Mutating a minibinder against ribosomal RNA small subunit methyltransferase I

The site posed a problem of mixed chemistry: a helical surface, bordered by strands and loops, where hydrophobic side chains lay among acids and amides. A binder had to cover the former without stranding the latter away from water. The target was ribosomal RNA small subunit methyltransferase I from Chlamydiota, possibly a single domain of it, and the binder was an 80-residue miniprotein that faced it with strands and loops.

Target sequence: MTLYLLPNLLGSNLDHSLFLPISVDHAVSTLDGLIAESEGGGRRYLKQFSTKKKPHEMPIALLKSSAQKNELDFLLEPVINGENWGVVSDCGLPCLADPGAALVRRARYHNLLVHTFSGPSSITHALVLSGLSGQSFHFHGYLPKEPKERAKTLKVYEKTLRTTHIFIEAPYRNLHTYQACLDTLKPTTLLSVATQLTTPEEWIQTAPISWWRTQKEISSKIMKKPTIFLFTAEK

Starting binder: MEVEILENSNYEEDSARLLVRVRDRVYYVMIARNDDGTYTLYYQEKGGSRIENYTFRADGIRDMRDIAKVGLRILERLVR

In silico complex, binder last:
Amino acid sequence: MTLYLLPNLLGSNLDHSLFLPISVDHAVSTLDGLIAESEGGGRRYLKQFSTKKKPHEMPIALLKSSAQKNELDFLLEPVINGENWGVVSDCGLPCLADPGAALVRRARYHNLLVHTFSGPSSITHALVLSGLSGQSFHFHGYLPKEPKERAKTLKVYEKTLRTTHIFIEAPYRNLHTYQACLDTLKPTTLLSVATQLTTPEEWIQTAPISWWRTQKEISSKIMKKPTIFLFTAEK
Amino acid sequence: MEVEILENSNYEEDSARLLVRVRDRVYYVMIARNDDGTYTLYYQEKGGSRIENYTFRADGIRDMRDIAKVGLRILERLVR
Repeated sequence: MTLYLLPNLLGSNLDHSLFLPISVDHAVSTLDGLIAESEGGGRRYLKQFSTKKKPHEMPIALLKSSAQKNELDFLLEPVINGENWGVVSDCGLPCLADPGAALVRRARYHNLLVHTFSGPSSITHALVLSGLSGQSFHFHGYLPKEPKERAKTLKVYEKTLRTTHIFIEAPYRNLHTYQACLDTLKPTTLLSVATQLTTPEEWIQTAPISWWRTQKEISSKIMKKPTIFLFTAEK
Repeated sequence: MEVEILENSNYEEDSARLLVRVRDRVYYVMIARNDDGTYTLYYQEKGGSRIENYTFRADGIRDMRDIAKVGLRILERLVR
């Protein structure tokens, strides 16, 4: 009957009781099944909790990035028939982007109860820790891979003043994205770089581009690590 | 026959949703009409983890009640 949008941790080897509310433990204990991005990720999630069946026996259905309307509707069939199912992403809050957002729209279409929880989100964590204003922000996802298009895109974003622009990058491309920001953005634009949020190795710094250009040791902070970039231009 | 339609059948213009029993197992079933005129059978054993699908044609049939009969015969063969 209910679809639970379950929060997950932002890092591995973390104690979920430090980051997820106790109401998640209760909801997970009632689940008939779990929708996950991978079976392994779903099993690891369930192992943190008490479940109706042993974690390896719990039904897990996969939400593939290519899922279309019919596949989304069919994922919801057990919930339509009165079962309780969770949705979890590999990290953070689920259903912020597609296909999870589309799954929620299909759940609304079927008049299902949809319940969410407080939990970690790299976007809101980075924003709060950056000291950049969250009164207006835009999460852009990934920047273009091509250097010329990436630079063009950054210049376009910078023209939208007094908005904090947020984007992510694959860990192996972090240094390229970092350098593109330094090469493209105005020296007065405030850049924040946040890595390994919520872990003991968490690091975030906010400063003008001009300051970043004088730094020599940034590669060791972000190379091959989960990183999110934010910037705000005033003028 | 070996497929029993349980309660909660729902038939729409382009889809059918059924709860069925095949021998000793219960399945959630959906059959949907595709844009190219083919049909996809989606099925999952109740309490199971795998969603399976199978695409088929049904010449000369458009009513989803009749399409469902074709889909259920296919289901019986697939889960045997």

All structures and effects on binding were a prediction model's presumably reasonable guesses, not measurements. Each variant was compared with the parent sequence, meaning the best design up to that point.

Q44M+I51V changed binder Gln44, which lay on the fourth strand against target Phe74, and binder Ile51, a loop residue touching target Phe74 and Leu75. Under these mutations, the predicted interface became stronger. Met44 reached both Phe74 and Pro78 of the target, while Val51 kept only Phe74. A flexible nonpolar chain probably suited this patch better than an amide, although the two mutations were not separated. Both were carried forward.

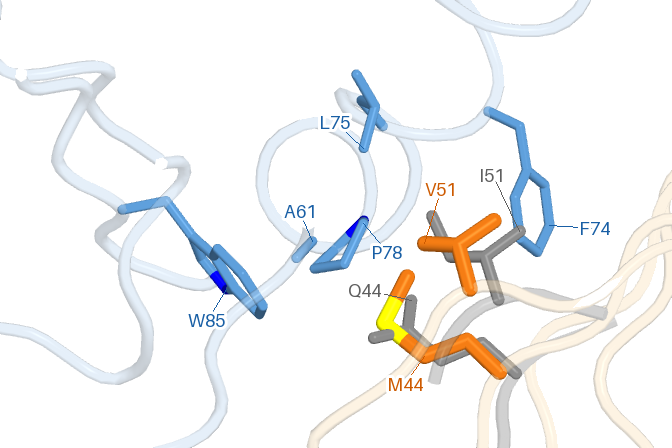
Q44M+I51V near target Phe74, Leu75 and Pro78, with old side chains in gray, new ones in orange and target residues in blue. The close-ups each come from a single predicted structure, whose polar contacts are dashed; some don't hold up in repeat predictions, and the text doesn't count them.

S15V replaced a serine on the binder's second strand that had no steady contact with the target. This variant's binding was predicted to be stronger than that of the parent sequence, and the mutation was kept. Val15 made no steady contact either, so the interface did not explain the gain. Valine's preference for strands may have steadied the fold.

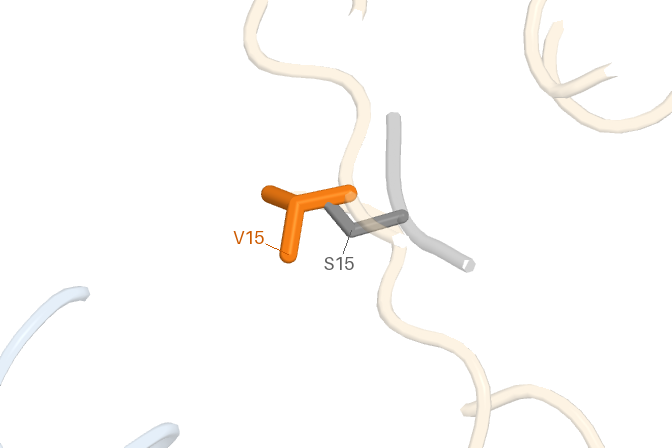
S15V, with no target residue close enough to be drawn.

R17Y changed binder Arg17, on the second strand, which formed a salt bridge with target Glu77. Predicted affinity decreased sharply, and the model could not place the binder with confidence. Tyrosine has no positive charge to offer a carboxylate, so loss of the ion pair was the likely cause.

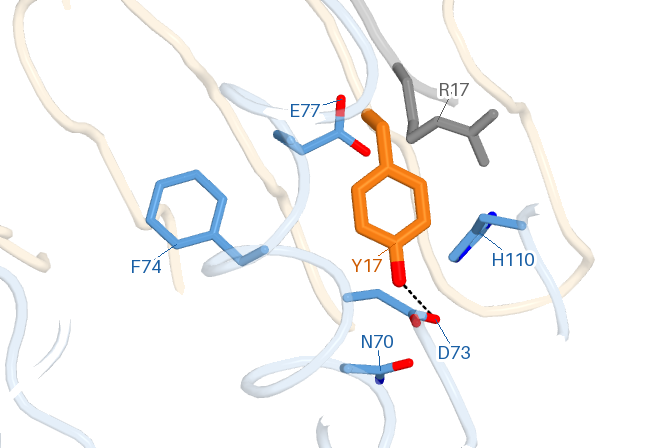
R17Y with target Asp73, Phe74 and Glu77.

A32S changed binder Ala32, on the third strand, which rested against target Asn70. As a variant of the parent sequence, it was predicted to be a much weaker binder. Ser32 hydrogen-bonded to Asn70, and binder Met44 gained contact with target Trp85. These apparently favorable contacts did not account for the loss.

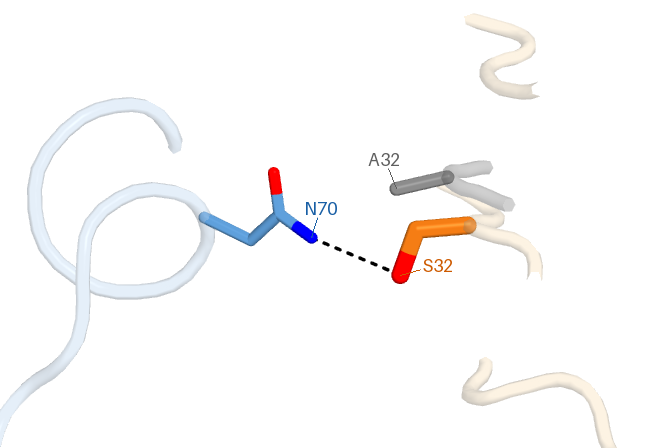
A32S beside target Asn70.

M30Y+K46E changed binder Met30, which lay on the third strand against target Asn70 and Phe74, and binder Lys46, a loop residue grazing target Glu83. Together, the mutations gave a severely compromised predicted affinity. No reliable binding geometry emerged. A rigid ring may have fitted poorly where methionine could bend, or the new glutamate may have repelled Glu83, and the pair left these possibilities unresolved.

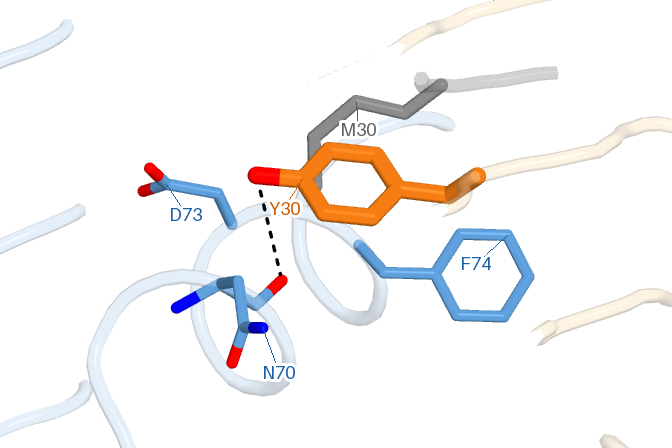
M30Y with target Asn70, Asp73 and Phe74.

R17M+Y42R changed binder Arg17, the partner of target Glu77, and binder Tyr42, which lay on the fourth strand across target Asn70, Glu71 and Phe74. The modelled association seemed to deteriorate badly. Met17 touched target Asn70, Asp73, Phe74 and Glu77 but could form no salt bridge, and Arg42 retained only Phe74.

Elsewhere, binder Ser9, Glu12 and Val15 picked up target Glu77, Lys69 and Asn70, respectively, while binder Ala32 lost Asn70 and Met44 lost Phe74 and Pro78. The binder seemed to have shifted, with the new contacts failing to replace the old.

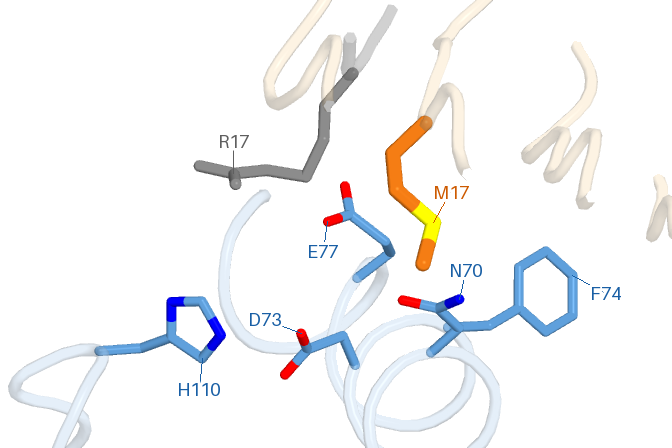
R17M with target Asn70, Asp73, Phe74 and Glu77.

Y42G removed the binder ring that covered target Asn70, Glu71 and Phe74, this time with no other mutation. The predicted interface became far weaker, and the binder's position was uncertain. Glycine offered no replacement for that broad surface and may also have loosened the strand.

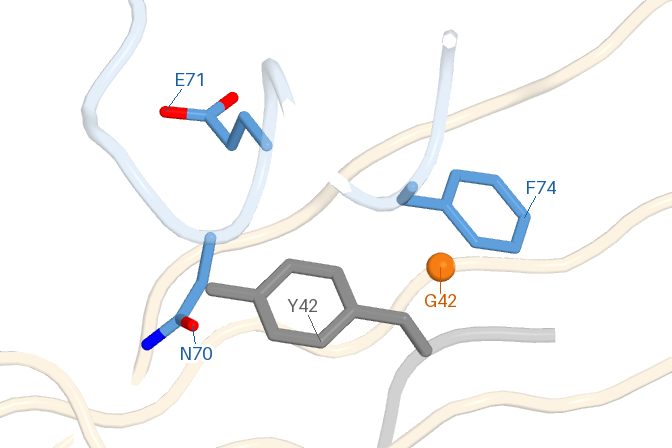
Y42G with target Asn70, Glu71 and Phe74.

Y28D changed binder Tyr28, on the third strand, which touched target Phe74, Glu77, Pro78, Asn81 and Glu83 and hydrogen-bonded to Glu83. Binding was predicted to be much weaker than that of the parent sequence, with no trustworthy model of the complex. Aspartate probably gave up the ring's packing while bringing a negative charge close to two target glutamates.

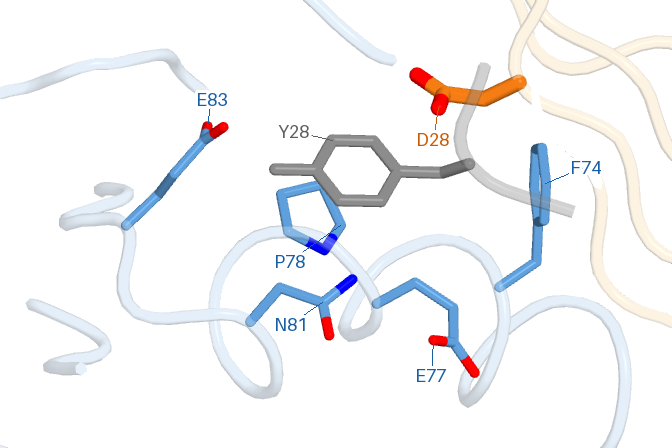
Y28D with target Phe74, Glu77, Pro78, Asn81 and Glu83.

G48K added a side chain at a binder loop position that only brushed target Pro59. Computed affinity increased, and the variant became the parent sequence. Lys48 itself only grazed target Pro59 and Trp85. Its neighbor Ser49, however, settled against target Ile60 and Ala61 and hydrogen-bonded to the Ile60 backbone, while binder Ala32 lost its packing on target Asn70. The gain may have come from a reshaped loop, or from added positive charge facing an acidic site.

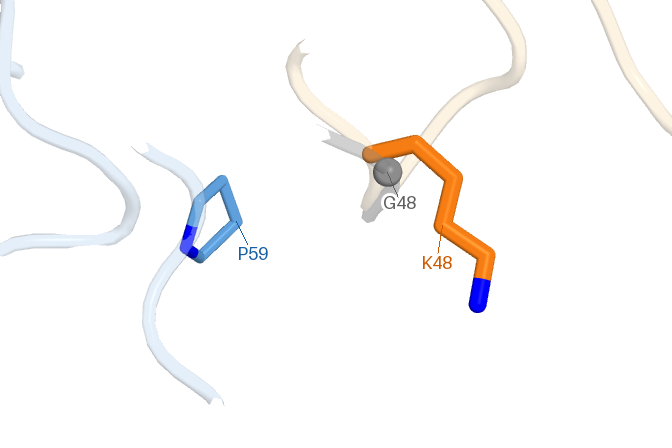
G48K near target Pro59.

Y42S put a small polar residue in place of the binder tyrosine spanning target Asn70, Glu71 and Phe74. The variant was predicted to be a far weaker binder, and no dependable pose was found. Taken with the glycine result, this suggested that the position needed the ring's reach and surface, for which a hydroxyl alone was no substitute.

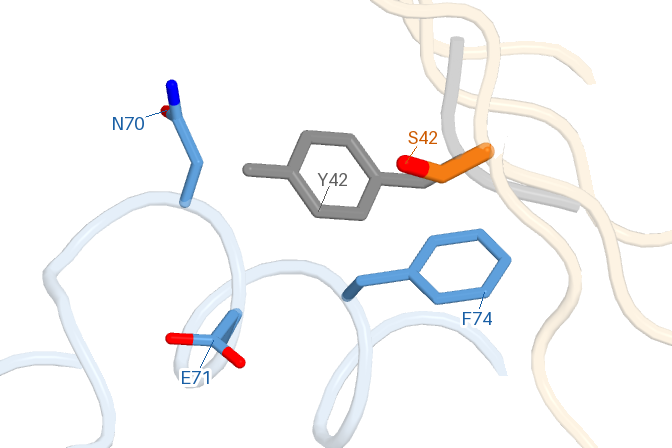
Y42S with target Asn70, Glu71 and Phe74.

K46T+K48D replaced two binder loop lysines, Lys46 at the edge of target Glu83 and Lys48 lightly touching target Pro59 and Trp85. Introduced into the binder, they greatly reduced predicted affinity. Thr46 had no steady contact, and Asp48 made the same light contacts as the lysine, so packing explained little. A more negative loop may have been unwelcome near the target's acids, though neither mutation could be blamed alone.

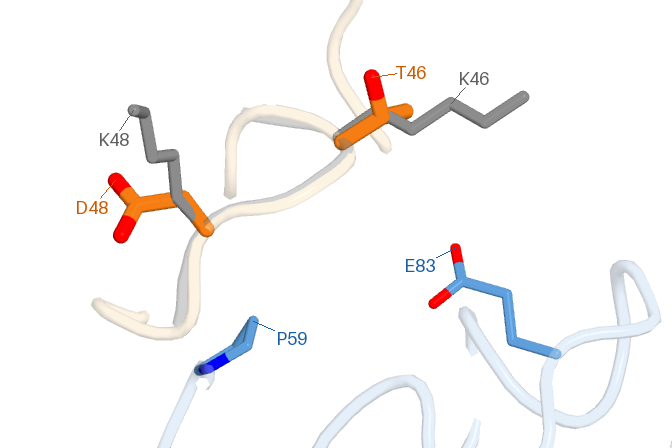
K46T+K48D with target Pro59 and Glu83.

R17Y was then made in the current parent sequence, where binder Arg17 formed salt bridges with target Asp73 and Glu77 and also packed against Glu77. The modelled association again seemed to deteriorate markedly. Tyr17 only skimmed target Asp73, Glu77 and His110, and binder Ser49 lost contact with target Ala61. The ring apparently could not make up for the missing charge pairing.

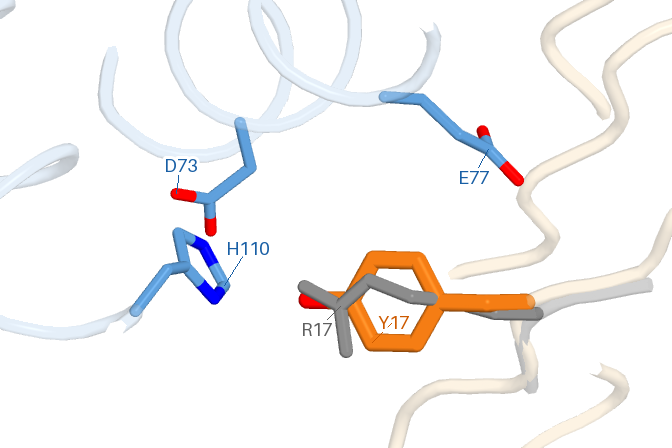
R17Y with target Asp73, Glu77 and His110.

Y28A reduced to a methyl group the binder side chain that stretched from target Phe74 to Glu83. Under this mutation, the predicted interface became much weaker, and the binder could not be positioned reliably. Since alanine added no charge, repulsion was unlikely to be the whole explanation for the earlier aspartate result. Both mutations removed the ring and its hydrogen-bonding hydroxyl.

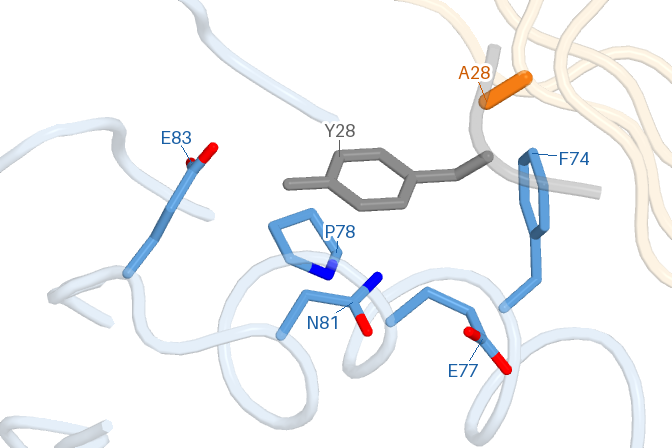
Y28A with target Phe74, Glu77, Pro78, Asn81 and Glu83.

R17N put a short, neutral amide where binder Arg17 paired with target Asp73 and Glu77. This variant's predicted binding fell far below that of the parent sequence, and the complex was poorly defined. Polarity alone seemed insufficient. Every replacement tried here had lacked arginine's combination of length and positive charge.

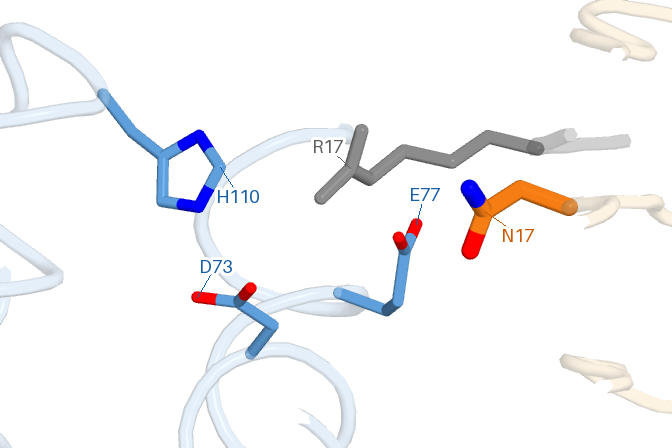
R17N with target Asp73, Glu77 and His110.

S49G removed the side chain of binder Ser49, the loop residue that touched target Pro59, Ile60 and Ala61 and hydrogen-bonded to the Ile60 backbone. Predicted affinity increased, and the mutation was carried forward. Gly49 only brushed those residues and target Trp85, but the backbone of binder Gly47 gained a hydrogen bond to target Lys53. Glycine's freedom probably let the loop adopt a more favorable shape, and the serine's contacts appeared dispensable.

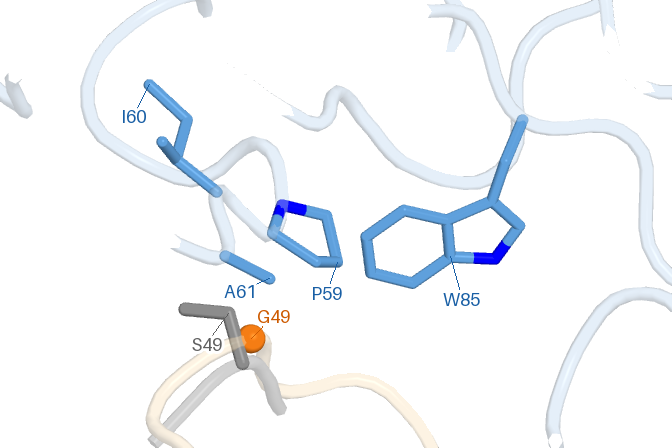
S49G with target Pro59, Ile60, Ala61 and Trp85.

M44L+K46L changed binder Met44, which lay against target Phe74 and Pro78, and binder Lys46, still at the fringe of target Glu83. The variant was predicted to bind far more weakly, and no convincing pose remained. Branched leucine may have fitted less well than methionine, or the lysine's charge may have been missed. Every variant lacking Lys46 had fared badly, but each had carried a second mutation.

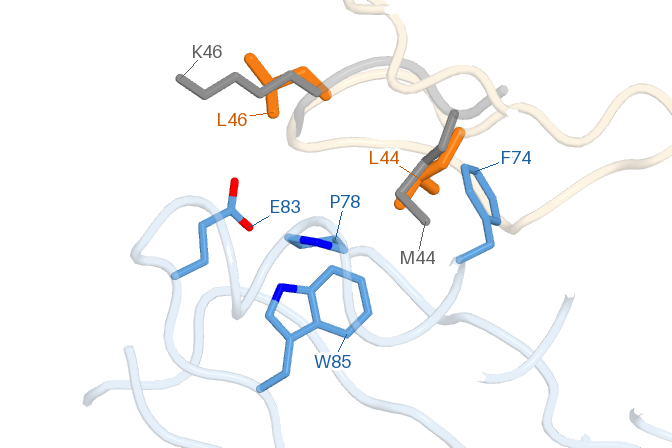
M44L+K46L with target Phe74, Pro78, Glu83 and Trp85.

M30Q placed an amide of similar length where binder Met30 touched target Asn70 and Phe74. It gave a compromised predicted affinity, although the loss was not severe. Gln30 stayed against Phe74 and hydrogen-bonded to the Asn70 backbone, while binder Arg17 and Ala32 gained packing on target Glu77 and Asn70, respectively. The hydrogen bond probably did not repay the cost of taking an amide out of water beside an aromatic ring.

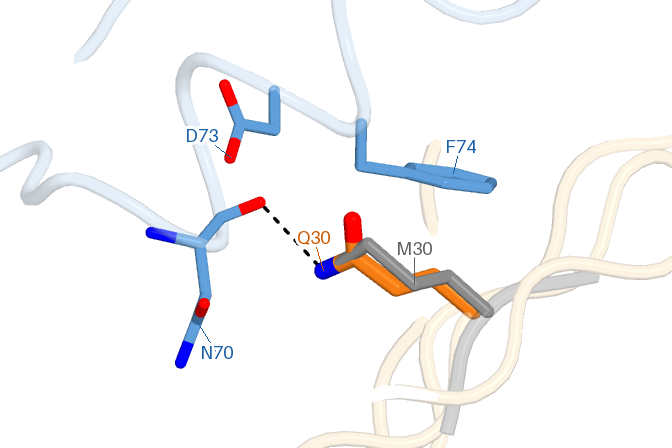
M30Q with target Asn70, Asp73 and Phe74.

A32N enlarged binder Ala32, which by then made only marginal contact with target Asn70. With this mutation, the modelled association seemed to hold, and the parent sequence was retained. Asn32 packed against Asn70 without apparent benefit. Its tolerance argued against a simple ban on polar or larger residues here and left the serine result, obtained in an earlier parent sequence, unexplained.

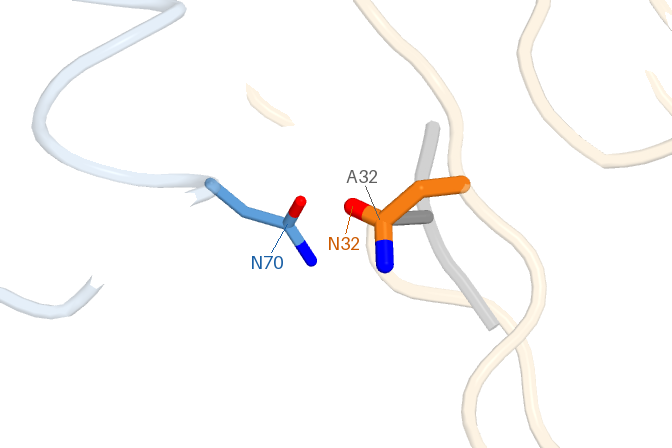
A32N beside target Asn70.

The best design overall carried S15V+Q44M+G48K+S49G+I51V. It was predicted to bind far better than the starting design, and its interface was modelled with confidence.

Final binder: MEVEILENSNYEEDVARLLVRVRDRVYYVMIARNDDGTYTLYYMEKGKGRVENYTFRADGIRDMRDIAKVGLRILERLVR

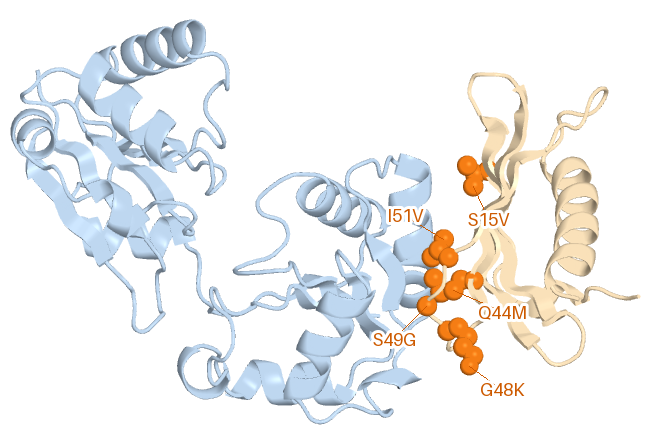
The final complex, with the target in pale blue, the binder in pale orange and side chains that differ from the start as orange spheres.

The predictions favored a binder that surrounded target Phe74 with aromatic and nonpolar side chains, supplied by Tyr28, Met30, Tyr42, Met44 and Val51. Binder positions 28 and 42 called for large rings, with Tyr28 also hydrogen-bonding to target Glu83. Flexible methionine was preferred at binder positions 30 and 44, although the evidence at 44 came only from paired mutations. Binder position 17 called for a long, positive side chain, and in the final model Arg17 paired with target Glu77 and lay against Ile80. At the rim, binder Asn8 hydrogen-bonded to target Asn81, a contact that was never tested.

Away from that core, the predictions favored valine at binder position 15, lysine at 48 and glycine at 49, with the Gly47 backbone meeting target Lys53. They argued against shrinking either tyrosine, neutralizing Arg17, placing an amide at 30 or serine at 32 and, less certainly, removing positive charge from the binder's loop. An added hydrogen bond did not by itself mean better predicted binding.